# Design review: a nanobody against a bacterial DUF5615 domain-containing protein

Target sequence: MSLRIYLDDCAFSYRLRQLLQAAGHEVQIPGEADPPLTGAADDSHFAYARETAQAILTYNPTDFLHLHKLTPDHPGILAVYQDNDPSRDMTYADIVRAIANLENTITSVVGGFWILNAYQW

Starting nanobody, numbered sequentially rather than by an antibody scheme: QVQLQESGGGLVQAGGSLRLSCTTSGFTSEPTVESWFRQAPGEEREFVGAIIWGLDFADYADSVKGRFTISRDNAKNTFYLQMNSLKTEDTAVYYCAARGSDDDNGGRGRTYWGQGTQVTVSS

Backbone model:
């Protein structure tokens, strides 16, 4: 199973990208957009991901739930809720595993707003 | 030690309603995710729905969306699955699950499971 994933600024990590790529996903970061989107607002990242047919991975579930409600036609939103608590927060490995569990649960991420925390089994 | 216990399963006619309960104990902090799964004979366990407490957000499998609702009573350490408009296809063993910590895993959260409760929907 393979997704095309765009990491927004808040979720961007070279280590997370590395782990997602090792799991077979194609991953783009904001600095690789043309023009680069480093530091851009959430709606710019969302629009770019839509334009390029990429699911977007974000640590900003509240803002992306709002964007999802305004524009439900998108390639998928993979949101992670982090509470700055290492005992409760998802690790990068947890995120990769949750994506795999989500993919085994649904046919397609397209058009969905998915909170990966729910898929940590 | 963490324990989850389902209750409220039984036999119900198609079109009917049933409410399942899951009572939790033994967590050292409030669970972050509370969820329901089900397994019909000869099938893999399937996701039914989950609620994420930091977000006040619930997600449901397409097959149950609009018919099933998850809710929580924090004072009772209990969460629920309200099942309406039941179909024979909903017949399964239903499991509750909750993610949290119990001190034994170095403070890291893990998912704990109940033992299951049978729901049978007759035509």
């Amino acid at each position: 199973m393979s997704l095309r994933i765009y990491l927004d600024d808040c979720a961007f990590s070279y280590r997370l990208r590395q782990l997602l790529q090792a799991a077979g996903h194609e991953v783009q970061i904001p600095g690789e957009a043309d023009p680069p989107l480093t530091g851009a607002a959430d709606d710019s990242h969302f629009a770019y991901a839509r334009e390029t047919a990429q699911a977007i991975l974000t640590y900003n579930p509240t803002d992306f739930l709002h964007l999802h409600k305004l524009t439900p036609d998108h390639p998928g939103i993979l949101a992670v809720y982090q509470d700055n608590d290492p005992s409760r927060d998802m690790t990068y490995a947890d995120i990769v595993r949750a994506i795999a569990n989500l993919e085994n649960t649904i046919t397609s991420v397209v058009g969905g707003f998915w909170i990966l925390n729910a898929y940590q089994w | 030690q963490v324990q989850l216990q389902e209750s409220g399963g039984g036999l119900v006619q198609a079109g009917g309603s049933l409410r399942l309960s899951c009572t939790t104990s033994g967590f050292t902090s409030e669970p972050t995710v509370e969820s329901w799964f089900r397994q019909a004979p000869g099938e893999e366990r399937e996701f039914v729905g989950a609620i994420i407490w930091g977000l006040d957000f619930a997600d449901y499998a397409d097959s149950v969306k609009g018919r099933f609702t998850i809710s929580r009573d924090n004072a009772k350490n209990t969460f629920y699955l309200q099942m309406n408009s039941l179909k024979t296809e909903d017949t399964a063993v239903y499991y509750c699950a909750a993610r949290g910590s119990d001190d034994d895993n170095g403070g890291r959260g893990r998912t704990y499971w109940g033992q299951g409760t049978q729901v049978t929907v007759s035509s």

All structures and outcomes here are computed, not measured, and real binding may differ.

## 1. Candidate V33->H/F57->I

Binder V33 in CDR1 rests against target N117, and binder F57 in CDR2 covers target F113 and I115. With the starting design as the baseline, these changes sharply lower predicted affinity, so it remains the incumbent.

No reliable binding arrangement emerges. Histidine may fit poorly beside target N117, or isoleucine may cover less hydrophobic surface than the ring, but the effects cannot be separated.

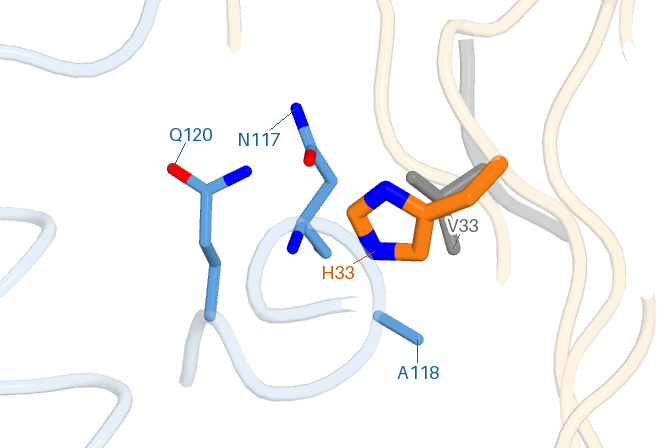
Binder V33->H, with the old side chain in gray, the new one in orange and target N117, A118 and Q120 in blue. The close-ups each come from a single predicted structure, whose polar contacts are dashed; only those that persist from model to model count as bonds in the text.

## 2. Candidate I52->Y

Binder I52 in CDR2 sits against target I115 and A118. In the presence of tyrosine, predicted binding appears diminished, and the change is dropped.

The binder's placement becomes uncertain. One possibility is that tyrosine's hydroxyl sheds water on this nonpolar patch without finding a hydrogen-bond partner.

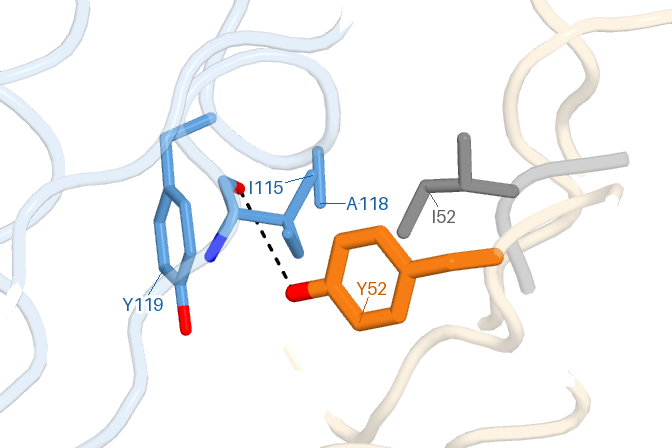
Binder I52->Y beside target I115, A118 and Y119.

## 3. Candidate T32->I/T111->I

Binder T32 in CDR1 touches target R88, while binder T111 in CDR3 hydrogen-bonds to the backbone of target Q120. With both isoleucines, computed affinity stays about where it was, and the incumbent stands.

Binder I32 reaches target Y81 as well as R88, and binder R108 gains a salt bridge to target D94. However, binder I111 only grazes target Q120, and binder I52 leaves target A118. The gains and losses may cancel.

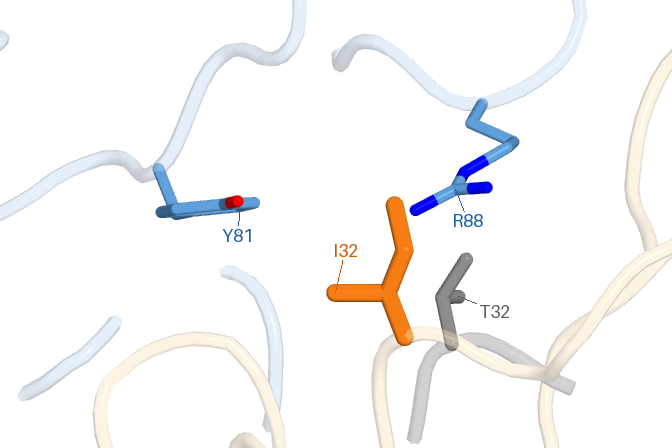
Binder T32->I with target Y81 and R88.

## 4. Candidate G109->Y/T111->L

In CDR3, binder G109 shares a backbone-to-backbone hydrogen bond with target S87, and binder T111 bonds to the backbone of target Q120. As for these changes, the binder is predicted to end up binding far better, and the candidate becomes the incumbent.

Binder Y109 keeps the backbone bond and lies against target S87 and R88, while binder L111 meets target W121. Binder R108 gains a hydrogen bond to the backbone of target D89 and a salt bridge to D94, though binder R99 loses a hydrogen bond to target Q120. Added burial around a preserved backbone bond plausibly explains the gain, which belongs to the pair.

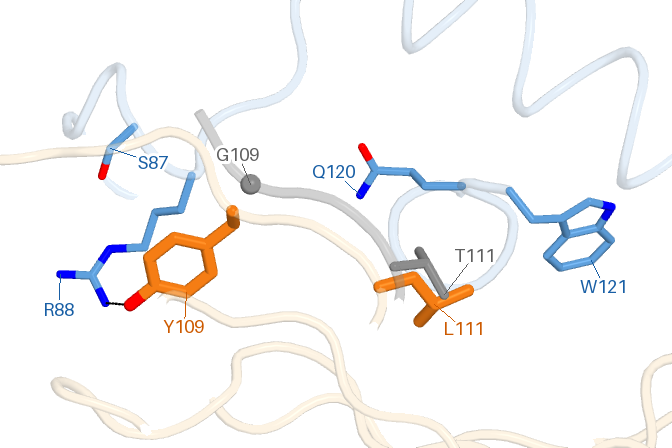
Binder G109->Y/T111->L with target S87, R88, Q120 and W121.

## 5. Candidate G54->A/R99->F

Binder G54 in CDR2 brushes target Y81. Binder R99 in CDR3 lies along target Q120 and hydrogen-bonds to its backbone. Basically, the pair pushes modelled binding steeply downward, and neither change is kept.

The prediction does not settle on a complex. Phenylalanine cannot donate arginine's side-chain hydrogen bond, a likely cost, although alanine could also strain a loop that needs glycine's flexibility.

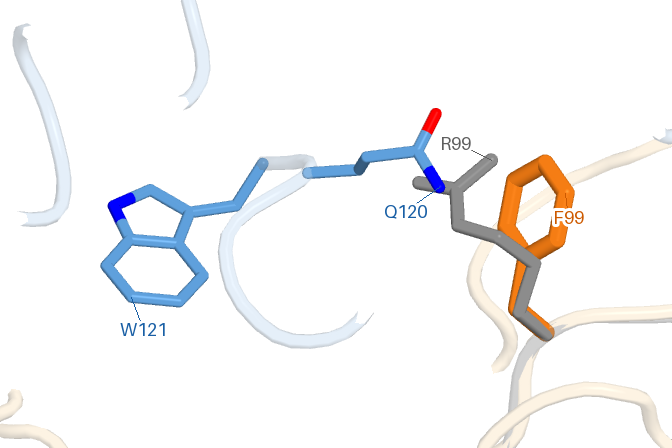
Binder R99->F, laid onto the incumbent's pose, with target Q120 and W121.

## 6. Candidate Y109->E

Binder Y109 contacts target S87 and R88 and bonds to S87 backbone to backbone. With the incumbent as the baseline, glutamate greatly lowers expected affinity, so tyrosine stays.

Binder E109 retains the backbone bond and forms a salt bridge with target R88. Yet the packing against target S87 goes, binder T32 leaves target R88, and binder R108 loses its links to target D89 and D94. An added charge pair apparently cannot repay the loss of the ring and the neighboring contacts it may support.

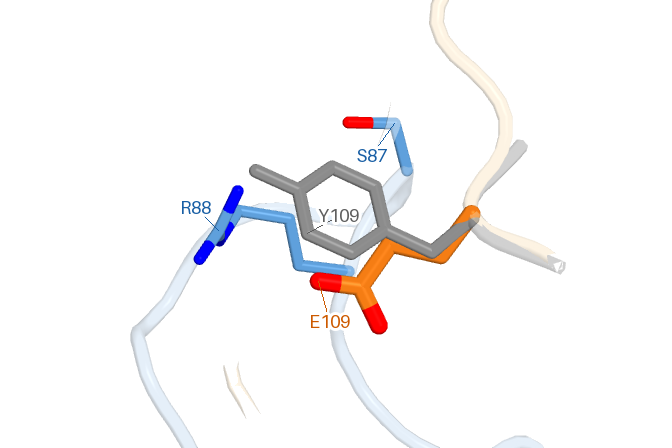
Binder Y109->E beside target S87 and R88.

## 7. Candidate R99->H/G106->L

Binder R99 holds target Q120 through packing and a bond to its backbone, while binder G106, also in CDR3, skims target S87. In the presence of both changes, predicted binding appears greatly diminished, and the incumbent holds.

There is no dependable structure to inspect. Histidine may be too short to replace arginine, and leucine may restrict the loop's shape; either could contribute.

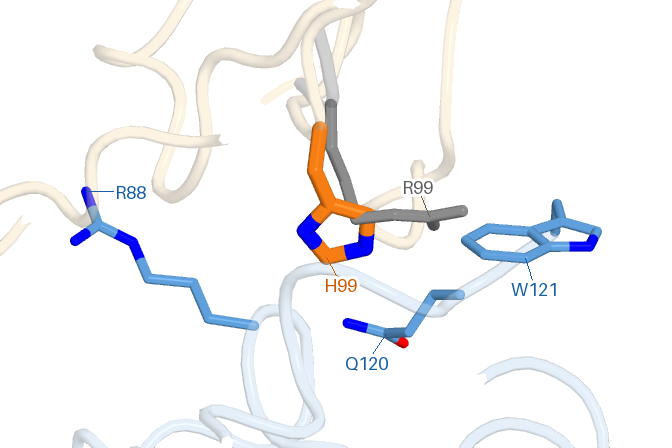
Binder R99->H with target R88, Q120 and W121.

## 8. Candidate I52->Q/D59->F

Binder I52 contacts target I115 and A118. Binder D59, also in CDR2, only lightly meets target F113, W114, I115 and Y119. With this pair, computed affinity falls a long way, and both changes are discarded.

The complex is poorly defined. A polar amide on the nonpolar patch is one suspect, and a rigid ring at binder position 59 is another.

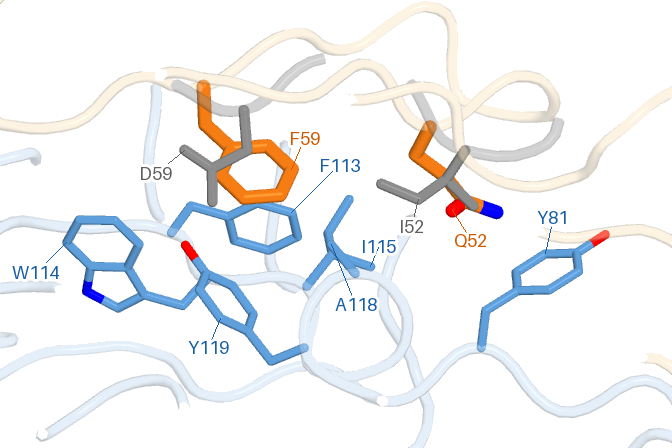
Binder I52->Q/D59->F among target Y81, F113, W114, I115, A118 and Y119.

## 9. Candidate A50->M/R99->M

Binder A50 in CDR2 makes marginal contact with target A118, and binder R99 engages target Q120. As for the two methionines, the binder is expected to end up binding far worse, leaving the incumbent in place.

No convincing placement is found. Methionine has much of arginine's length but lacks its charge and side-chain donors, which may matter at binder position 99. At position 50 it could cause crowding.

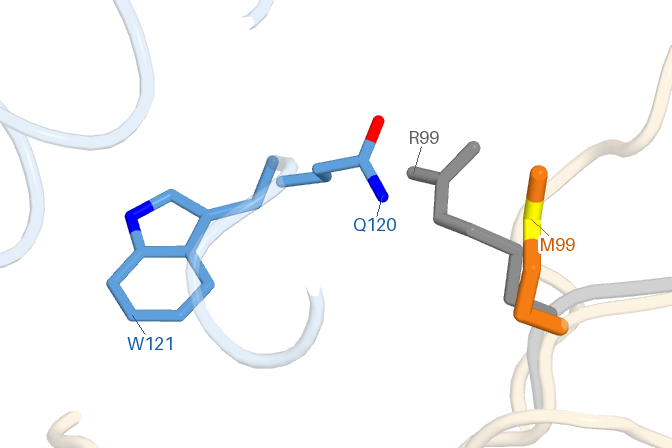
Binder R99->M, overlaid on the incumbent's pose, with target Q120 and W121.

## 10. Candidate V33->W/I52->Y

Binder V33 now touches target N117 and A118, and binder I52 meets target I115 and A118. These changes push predicted binding far downward and are not carried forward.

The new contacts cannot be read reliably. Tyrosine is already unfavorable alone in candidate 2, and tryptophan may add crowding, but the different incumbent prevents a clean comparison.

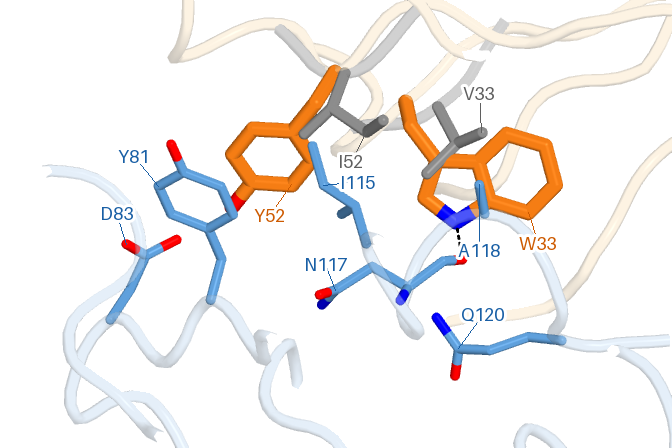
Binder V33->W/I52->Y with target Y81, D83, I115, N117, A118 and Q120.

## 11. Candidate V33->E/Y109->L

Binder V33 rests on target N117 and A118, and binder Y109 on target S87 and R88. Against the incumbent, the pair markedly lowers modelled affinity and is set aside.

The binding geometry is unresolved. Burying a carboxylate near target A118 could be costly, and leucine may poorly replace a flat ring against target R88.

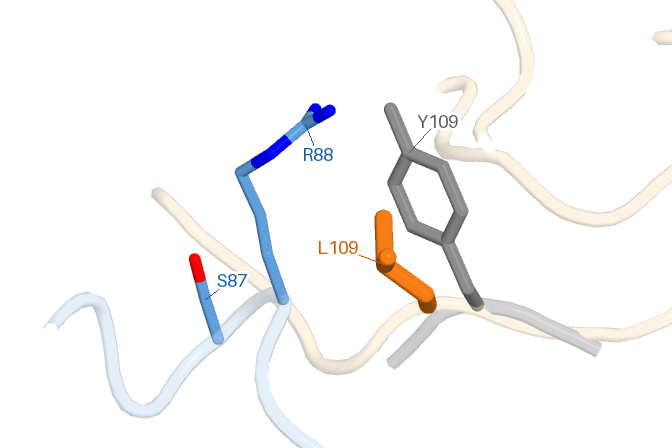
Binder Y109->L beside target S87 and R88.

## 12. Candidate I52->F/F57->Y

Binder I52 touches target I115 and A118, while binder F57 covers target L65, F113 and I115. In the presence of these changes, predicted binding appears enhanced, making this the incumbent.

Binder F52 spans target Y81, I115 and N117. Binder Y57 stays against target L65 and F113 and hydrogen-bonds to the latter's backbone. Binder L55 trades target Y81 for F113, while binder T32 and V33 lose target R88 and N117, respectively.

Either change could drive the gain. A ring evidently can fit at binder position 52, which suggests that the hydroxyl is the difficulty in candidate 2, though the surrounding sequence differs.

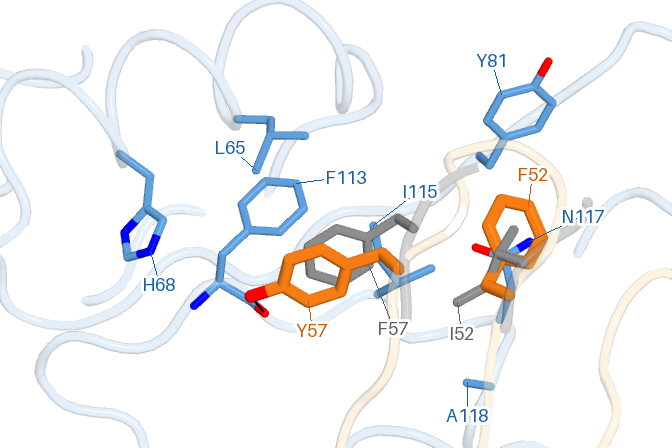
Binder I52->F/F57->Y with target L65, H68, Y81, F113, I115, N117 and A118.

## 13. Candidate R99->S

Binder R99 still lies along target Q120 and bonds to its backbone. With serine, expected affinity falls steeply, so arginine is retained.

The binder has no well-defined position on the target. This change isolates position 99 and suggests a need for both reach and hydrogen-bond donation, perhaps with positive charge. Phenylalanine, histidine and methionine also fail to reproduce that combination.

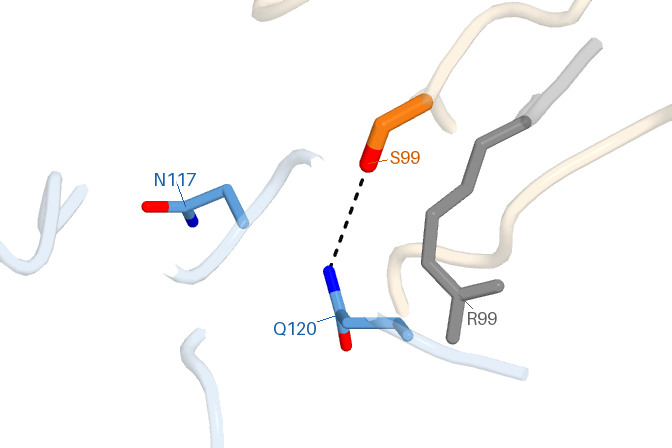
Binder R99->S with target N117 and Q120.

## 14. Candidate D59->L

In the incumbent, binder D59 contacts target W114 and hydrogen-bonds to target Y119. As for leucine, the binder is predicted to end up binding better, and this candidate takes over.

Binder L59 nestles against target W114, I115 and Y119. Binder framework residue D62 gains a backbone-to-backbone bond with target T105, while binder Y57 loses its bond to target F113. This largely hydrophobic patch probably suits leucine better than a carboxylate that must shed water, even at the cost of the bond to target Y119.

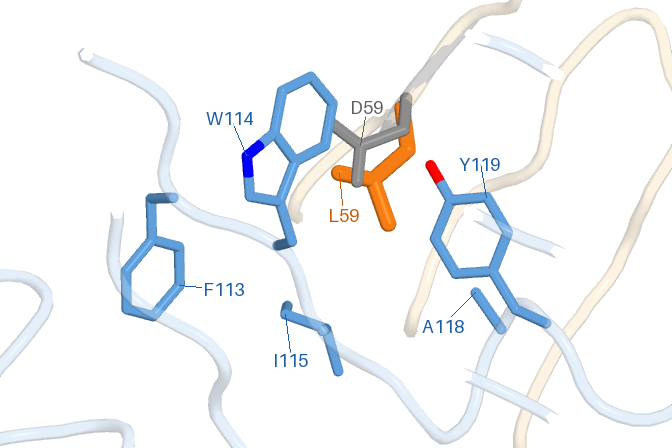
Binder D59->L among target F113, W114, I115, A118 and Y119.

## 15. Candidate V33->I/Y57->G

Binder V33 touches target A118, and binder Y57 covers target L65, F113 and I115. Basically, the pair pushes computed binding sharply downward, and the incumbent remains.

Binder I33 adds contact with target N117, but binder G57 makes no lasting contact, and binder L55 loses target P61. Removing the ring is the likelier cause, although it is not tested alone.

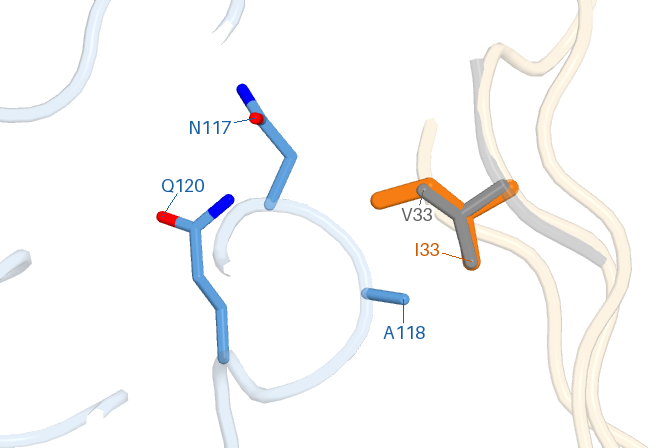
Binder V33->I with target N117, A118 and Q120.

## What the predictions favor

The best design is candidate 14, which carries I52->F/F57->Y/D59->L/G109->Y/T111->L. It is predicted to bind far better than the start, with a confidently modelled interface.

Final sequence: QVQLQESGGGLVQAGGSLRLSCTTSGFTSEPTVESWFRQAPGEEREFVGAIFWGLDYALYADSVKGRFTISRDNAKNTFYLQMNSLKTEDTAVYYCAARGSDDDNGGRYRLYWGQGTQVTVSS

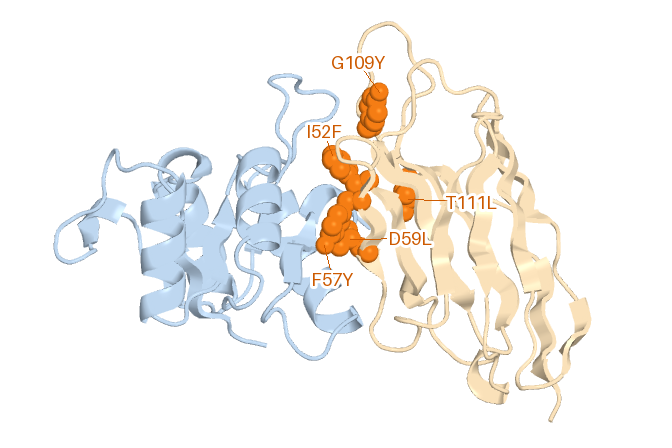
The whole final complex, with the target in pale blue, the binder in pale orange and side chains that differ from the start as orange spheres.

The predictions favor hydrophobic coverage of the surface around target F113, W114 and I115. The binder's CDR2 supplies it with aromatic F52 and Y57 and aliphatic L55 and L59. Binder V33 touches target A118, framework F37 and F47 join L111 around target W121, and framework D62 engages target T105 through T107.

In CDR3, they favor arginine at 99 to reach the backbone of target Q120, and tyrosine at 109 to lie against target S87 and R88. Binder R108 bonds to the backbone of target P86 and pairs with D94, although that salt bridge also appears in candidate 3 without a net gain. Single changes support binder L59, R99 and Y109 directly, whereas F52, Y57 and L111 are supported only in combination.

The predictions argue against replacing binder R99, or placing glutamate at 109 or tyrosine at 52. Paired changes give weaker warnings against removing the ring at 57, or placing glutamine at 52 or phenylalanine at 59. Valine remains the cautious choice at binder position 33, where every replacement is tried alongside another change and every such pair is predicted to bind far worse.